# Fitting a minibinder to a CdiI domain

Target, a Pseudomonas CdiI immunity protein domain-containing protein: MYEYVEYVLANYFNVAIGYSEGEAVSILRVHLASNPTLFIGVRAHVKRAFGDENFSWKEALSRNDVVTFESESEAREYAQNLLWSQVLKL

Starting binder: SLEDMSPEEREELEEMWAEATKALPEVFRRRMKARGIPEETREVLIAKLEELLSGGVGSGVNVNIIRAKFKDDDILPPGNLSDEEKEERRRER

Co-folded model of the target and the binder:
């Protein structure tokens, strides 16, 4: 289980929180920068989750009320742009 | 632990802080404008935000402190909503 991935999706990108995507990215990056333990954990879990064949980005995004995609590849592409590229700048 | 960060990791956090806090005033402006806060008040609140951020990454400022400082202006949503609170917001939509 990737608890830091779940945390980020649930508390920044869940539609009930009320951020736009760009706002959530900006606010999250302030939080990560001010919390090294969280930063290290989020980075490690995002990297691991993208390398894990058994982790479903489609299910992760849906269960955290972020967005629902019909295909795993669309979900993975969305998550990669959001977490890998925009949040972590990898 | 935090004290055991590599020099590379510390530099990465410092860059992230600089980039994120540079972008944050614009996030505030967009949210304040969307809420109908007048321009004069928006400039006062932006100046307050920029002063808060001026201490740098080591100042102890984090998202929760920012949220608390602007709580009466309702600019940022509440943090760490419970599952019950999230469900309530979903039903209101």
């Amino acid at each position: 289980m990737y608890e830091y991935v779940e945390y980020v999706l649930a508390n920044y990108f869940n539609v009930a929180i009320g951020y736009s995507e760009g706002e959530a990215v900006s606010i999250l990056r302030v939080h990560l920068a001010s919390n090294p333990t969280l930063f290290i954990g989020v980075r490690a879990h995002v990297k691991r989750a993208f390398g894990d064949e058994n982790f479903s980005w489609k299910e992760a995004l849906s269960r955290n009320d972020v967005v629902t995609f019909e295909s795993e590849s669309e979900a993975r592409e969305y998550a990669q742009n959001l977490l890998w590229s925009q949040v972590l700048k990898l | 632990s935090l004290e055991d960060m590599s020099p590379e990791e510390r530099e990465e956090l410092e860059e992230m802080w600089a980039e994120a806090t540079k972008a944050l005033p614009e996030v505030f402006r967009r949210r304040m404008k969307a809420r109908g806060i007048p321009e004069e008040t928006r400039e006062v609140l932006i100046a307050k935000l920029e002063e808060l951020l001026s201490g740098g990454v080591g100042s102890g400022v984090n998202v929760n402190i920012i949220r608390a400082k602007f709580k009466d202006d309702d600019i940022l949503p509440p943090g760490n909503l419970s599952d019950e609170e999230k469900e309530e917001r979903r039903r209101e939509r």

The site is largely helical, with hydrophobic side chains such as target Ile27 and Phe39 among charges such as target Glu23, Arg43 and Asp65. Residues not marked "target" are the binder's. All structures and outcomes here are computed, not measured.

## Step 1

Do phenylalanine in place of Leu2, lysine in place of Arg31 and isoleucine in place of Leu81 weaken predicted binding?

Result: Yes, greatly. Lys31 preserves the salt bridge to target Glu23 but not arginine's hydrogen bond to the target Gly18 backbone. Position 81 trades target Ile17 for Ala16. The starting design remains the incumbent, our best so far.

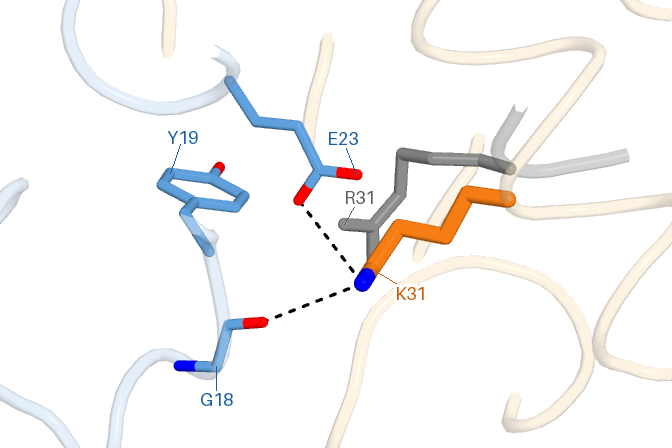
Lysine (orange) in place of Arg31 (gray), near target Gly18 and Glu23 (blue). These views use one predicted model apiece and draw its polar contacts as dashes; a bond that most other predictions lack is treated as absent in the text.

## Step 2

Good or bad for predicted binding: tyrosine, histidine and isoleucine in place of Met5, Arg31 and Arg67, respectively?

Result: Bad. Tyr5 loses target Ile40, His31 exchanges the target Glu23 salt bridge for a hydrogen bond, and nonpolar Ile67 cannot hydrogen-bond to target Tyr19.

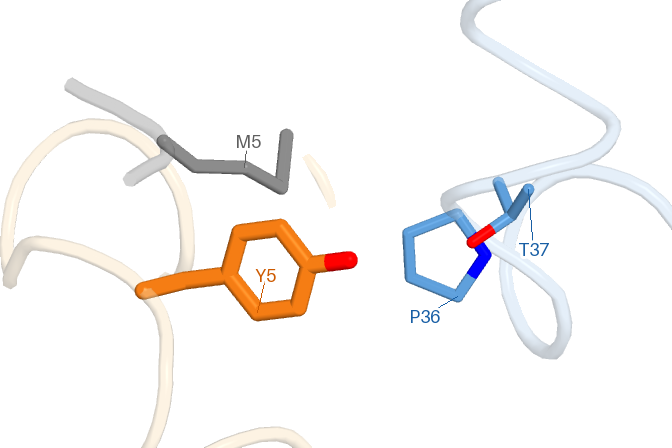
Tyrosine in place of Met5, near target Pro36.

## Step 3

Are aspartate, tyrosine and threonine in place of Arg31, Val63 and Asn80 predicted to strengthen or weaken binding?

Result: Weaken it. Asp31 sets a like charge beside target Glu23, probably repelling it. Tyr63 leaves target Ile27 and His31 for target Tyr12 and Tyr19.

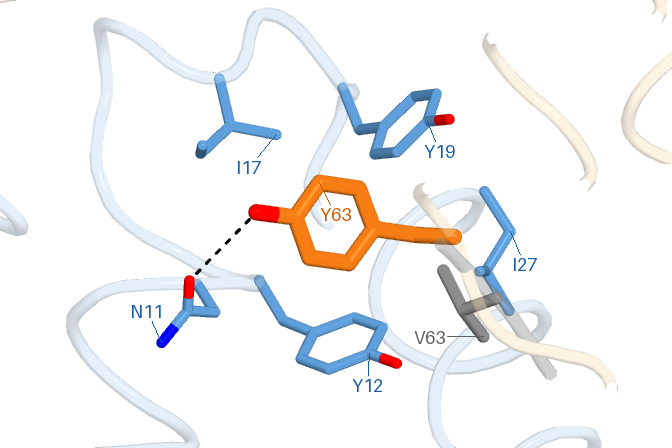
Tyrosine in place of Val63, near target Tyr12 and Tyr19.

## Step 4

Do phenylalanine, glutamine, methionine and valine in place of Met5, Met16, Pro77 and Arg93 weaken predicted binding?

Result: Yes, sharply. No reliable pose emerges. Met16 lies against target Leu32 and Phe39, a hydrophobic patch that may suit polar glutamine poorly.

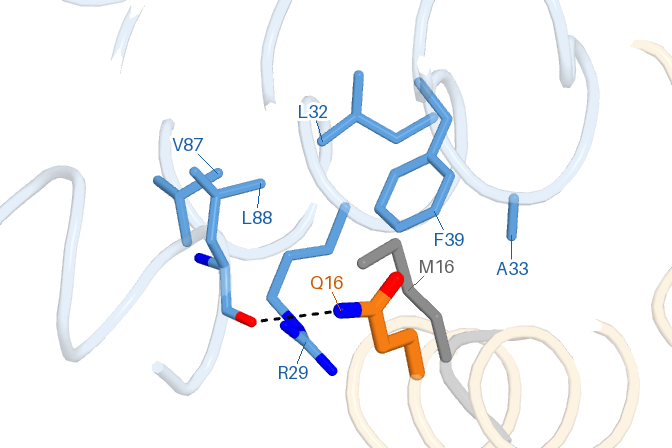
Glutamine in place of Met16, near target Leu32 and Phe39.

## Step 5

Good or bad for predicted binding: phenylalanine in place of both Glu12 and Leu81, and threonine in place of Lys86?

Result: Bad. The binder shifts. Phe12 forfeits the salt bridge to target Arg43, and Phe81 loses target Ile17. Position 86 moves its hydrogen bond from target Ala10 to Asn11.

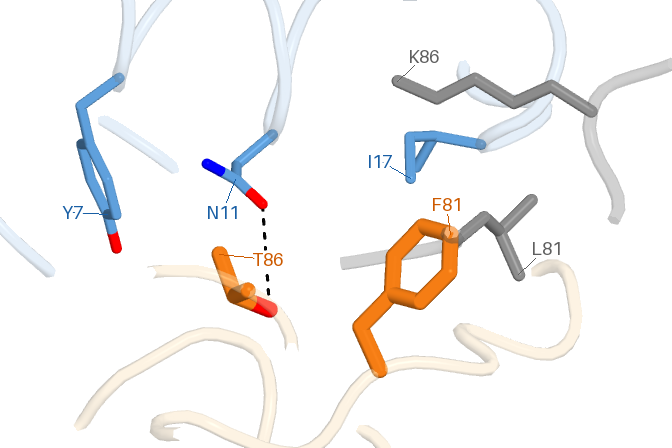
Threonine and phenylalanine in place of Lys86 and Leu81, near target Asn11 and Ile17.

## Step 6

Are glutamate, glutamine, methionine and valine in place of Arg31, Val63, Pro77 and Leu81 predicted to strengthen or weaken binding?

Result: Weaken it greatly. The pose is uncertain, though repulsion between Glu31 and target Glu23 could contribute.

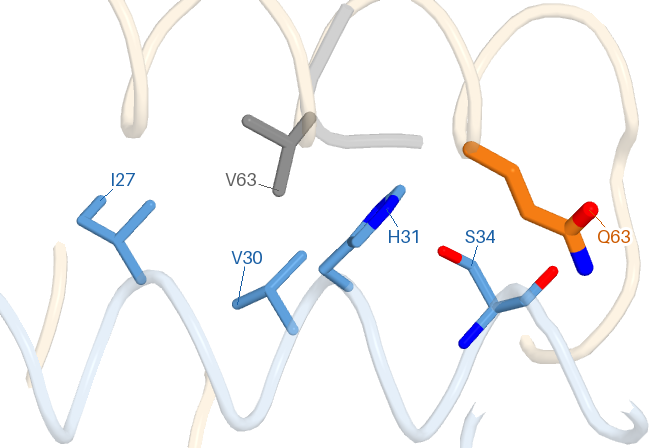
Glutamine in place of Val63, near target Ile27 and His31.

## Step 7

Do aspartate, proline and glutamate in place of Glu9, Val63 and Asp83 weaken predicted binding?

Result: No, they strengthen it greatly, making this the incumbent. Pro63 keeps target Ile27 and His31 and adds target Tyr12, while Gly58 and Ser59 gain backbone hydrogen bonds to target Ala33 and Ser34. Proline's rigid ring may steady that loop, though its effect is not isolated. Asp9 still pairs with target Arg43; Glu83 makes no lasting contact.

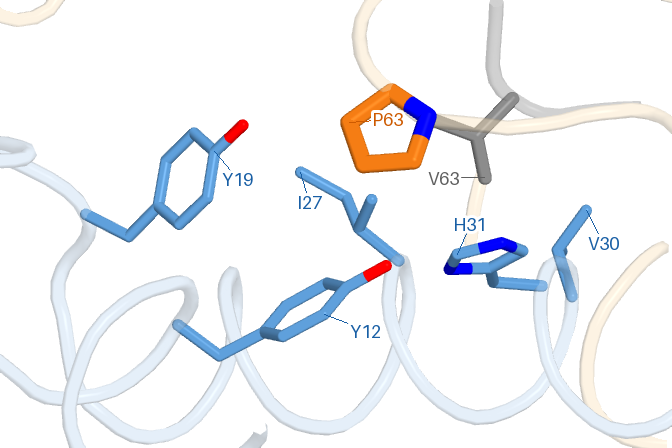
Proline in place of Val63, near target Tyr12, Ile27 and His31.

## Step 8

Good or bad for predicted binding: glycine, arginine, leucine and aspartate in place of Leu2, Glu12, Lys86 and Arg90?

Result: Very bad. The binder cannot be placed reliably. The charge reversals at 12 and 90 plausibly turn attraction to target Arg43 and Asp65 into repulsion.

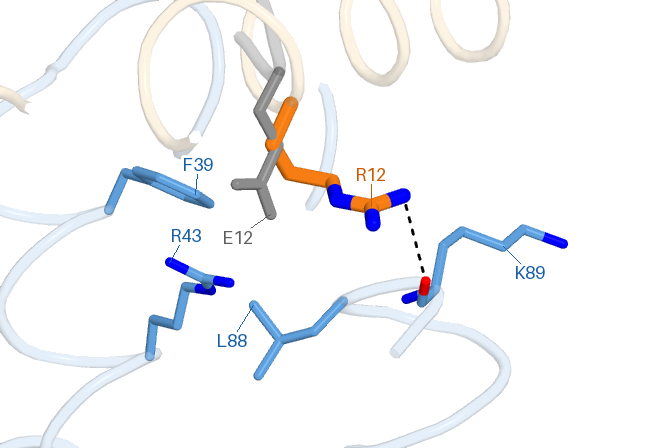
Arginine in place of Glu12, near target Phe39 and Arg43.

## Step 9

Are threonine, histidine, tryptophan and lysine in place of Gly58, Val61, Pro63 and Arg90 predicted to strengthen or weaken binding?

Result: Weaken it sharply. Bulky Trp63 hydrogen-bonds to target His31 but loses target Tyr12. The binder shifts, and loop 58–61 sheds its backbone bonds to target Ala33 and Ser34.

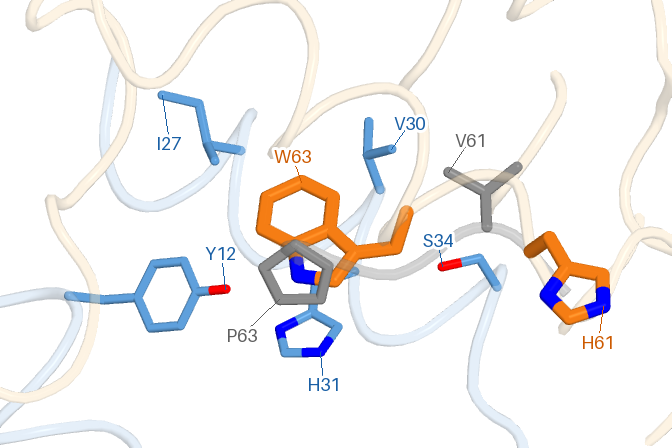
Tryptophan and histidine in place of Pro63 and Val61, near target His31 and Ser34.

## Step 10

Do valine, isoleucine, leucine and lysine in place of Ser1, Glu12, Ala20 and Arg90 weaken predicted binding?

Result: Yes, greatly. Without a dependable pose, we can only infer why: Ile12 cannot form a salt bridge with target Arg43, and Leu20 may crowd target Arg29 and Val30.

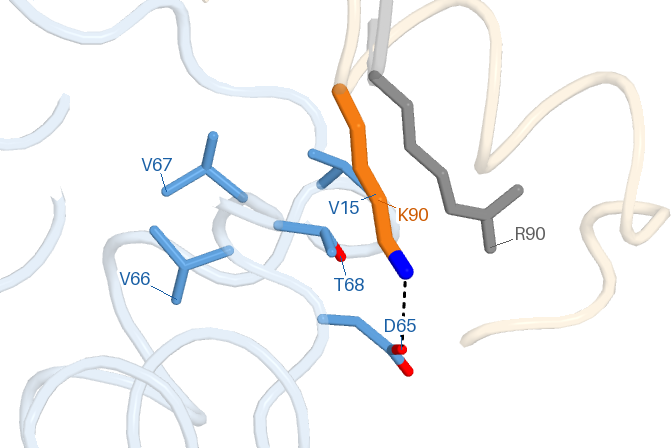
Lysine in place of Arg90, near target Val15 and Asp65.

## Step 11

Good or bad for predicted binding: leucine, glutamate, isoleucine and glycine in place of Glu12, Gly60, Pro63 and Leu81?

Result: Bad. Leu12 gives up the target Arg43 salt bridge, and Glu60 the backbone bond to target Ser34. Ile63 keeps only target His31, and Gly81, lacking a side chain, disengages.

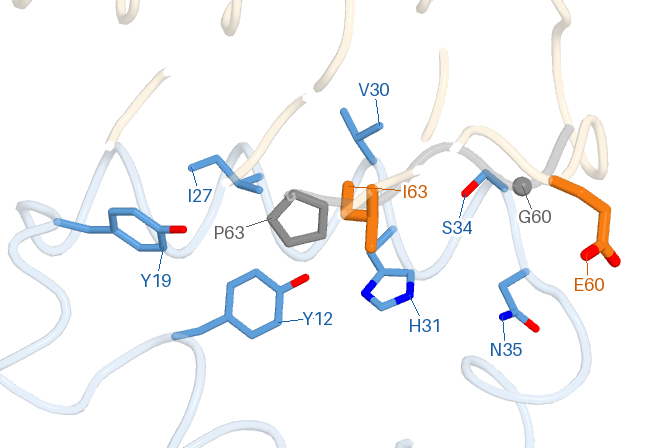
Isoleucine and glutamate in place of Pro63 and Gly60, near target His31 and Ser34.

## Step 12

Are tyrosine, asparagine and tryptophan in place of Leu13, Ser59 and Arg93 predicted to strengthen or weaken binding?

Result: Weaken it greatly. Tyr13 adds hydrogen bonds to the target backbone from Leu32 to Asn35. However, Asn59 loses its bond to target Ser34, and Trp93 those to target Phe13 and Val66, perhaps outweighing any gain.

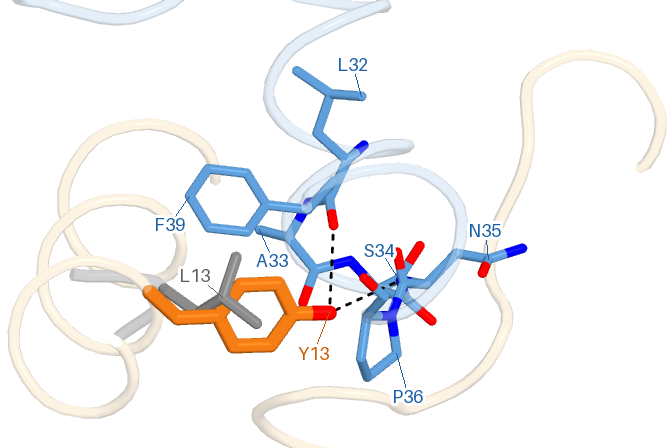
Tyrosine in place of Leu13, near target Ala33 and Phe39.

## Step 13

Do isoleucine, proline, threonine and valine in place of Pro25, Val57, Asn62 and Arg89 weaken predicted binding?

Result: No, they strengthen it, and all four join the incumbent. Thr62 still meets target His31, and Val89 target Val15; Pro57 only grazes the target. Ile25 makes no lasting contact, though removing a proline may stabilize its helix. Elsewhere, Met5 gains target Phe39 and Trp17 target Val30, but other packing disappears, so contacts offer no clear explanation.

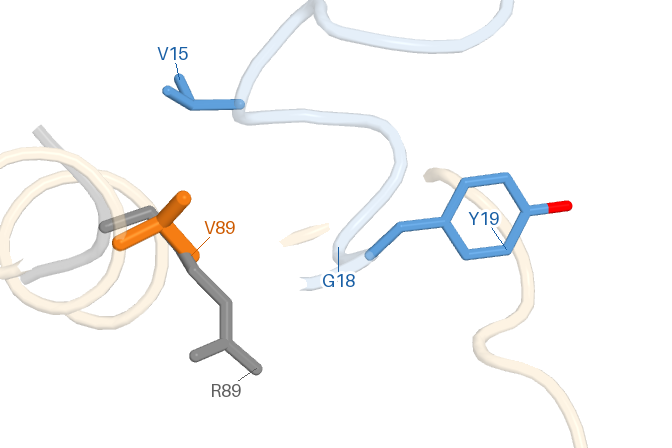
Valine in place of Arg89, near target Val15.

## Step 14

Good or bad for predicted binding: lysine in place of both Glu14 and Glu50, and glutamate in place of Gly55?

Result: Neither; the incumbent stays. None of these positions steadily touches the target before or after, which probably explains the tolerance.

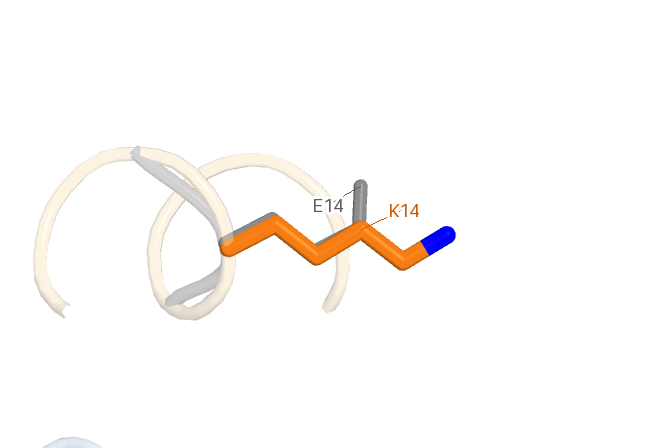
Lysine in place of Glu14, with no target residue nearby.

## Step 15

Are alanine, glutamate and tryptophan in place of Ser1, Met16 and Leu81 predicted to strengthen or weaken binding?

Result: Weaken it sharply. The pose is unreliable. Glu16 may force a charge against target Leu32 and Phe39, and Trp81 may fit poorly beside target Ala16.

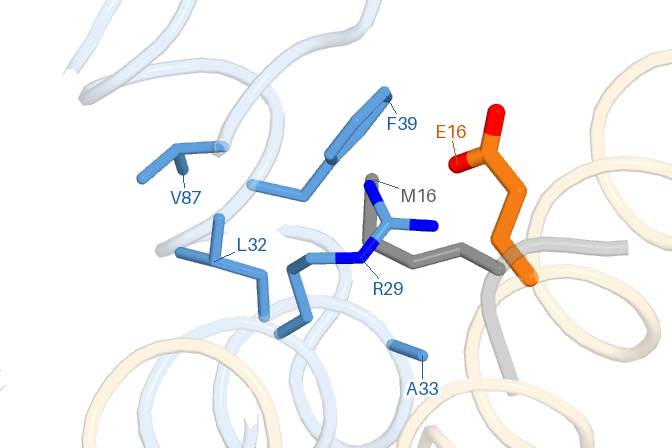
Glutamate in place of Met16, near target Leu32 and Phe39.

## Step 16

Do phenylalanine, serine and proline in place of Val27, Pro77 and Gly79 weaken predicted binding?

Result: Yes. Phe27 stays against target Glu23, but small, polar Ser77 releases target Gly18 and Tyr19. Although Pro79 picks up target Gly18, Leu81 loses its packing and backbone bond with target Ala16.

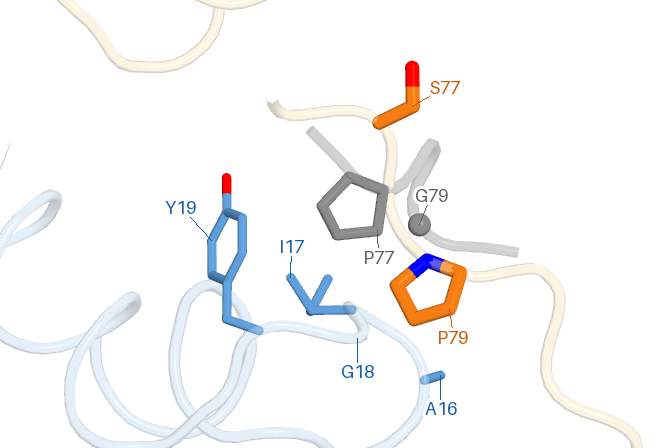
Serine and proline in place of Pro77 and Gly79, near target Gly18 and Tyr19.

## Step 17

Good or bad for predicted binding: glutamate, methionine and valine in place of Asp9, Leu13 and Pro63?

Result: Bad. Met13 keeps leucine's partners, but Glu9 loses the target Arg43 salt bridge and Val63 loses target His31. Both undo step 7 mutations, suggesting that at least one of those matters.

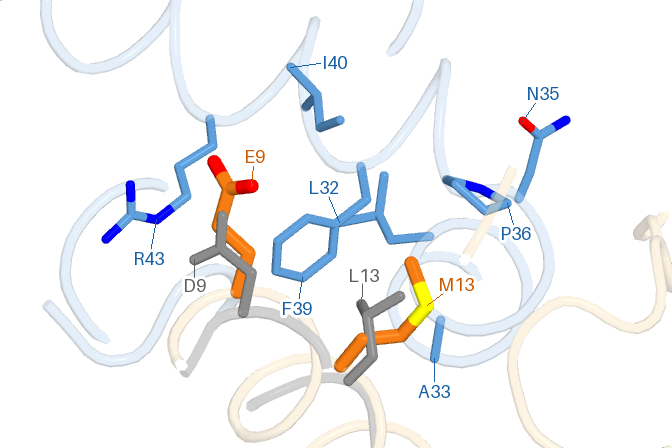
Methionine and glutamate in place of Leu13 and Asp9, near target Phe39 and Arg43.

## Step 18

Are tyrosine, valine, leucine and lysine in place of Leu13, Leu53, Arg90 and Arg93 predicted to strengthen or weaken binding?

Result: Weaken it greatly. The binder sits differently. Tyr13 gains a hydrogen bond to target Ala33, but Leu90 drops the target Asp65 salt bridge. Lys93, lacking arginine's branched hydrogen-bonding group, loses the target backbone at Phe13, Tyr19 and Val66.

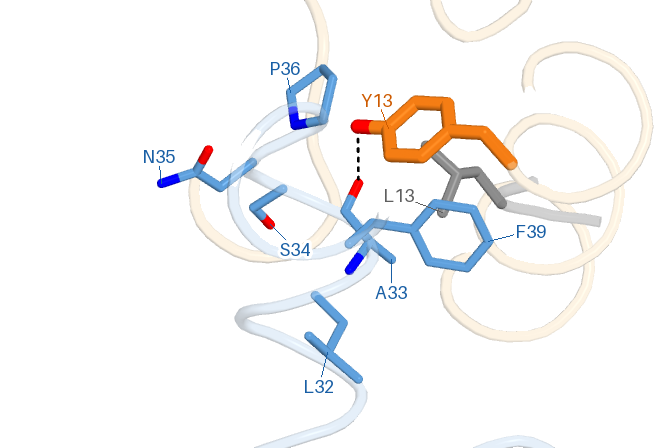
Tyrosine in place of Leu13, near target Ala33 and Pro36.

## What does this target want?

The best design combines steps 7 and 13, and is predicted to bind far better than the start: SLEDMSPEDREELEEMWAEATKALIEVFRRRMKARGIPEETREVLIAKLEELLSGGPGSGVTPNIIRAKFKDDDILPPGNLSEEEKEEVRRER

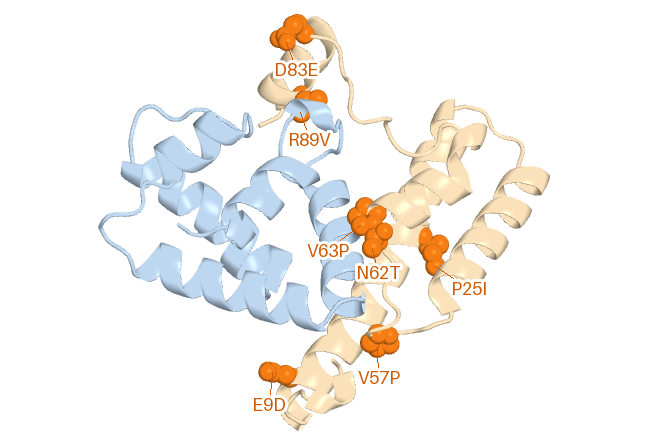
The final complex, with target pale blue, binder pale orange and mutated side chains as orange spheres.

The predictions favor hydrophobic Met5, Leu13, Met16 and Trp17 over the target surface from Val30 to Ile40, with small Ala20 alongside. They favor complementary charges around it: Asp9 and Glu12 for target Arg43, Glu19 for target Arg29, Arg31 for target Glu23, and Arg90 for target Asp65.

They also favor compact Pro63 against target Tyr12, Ile27 and His31, and a glycine-rich loop at 58–61 whose backbone bonds to target Ala33 and Ser34. Nonpolar Pro77 and Leu81 cover the target around Gly18, while Arg93 donates hydrogen bonds to the target backbone.

Because mutations come in groups, individual blame is uncertain. Still, the predictions argue against removing or reversing paired charges, polar residues at 16, bulkier residues at 58–61, and replacing Leu81 or Arg93.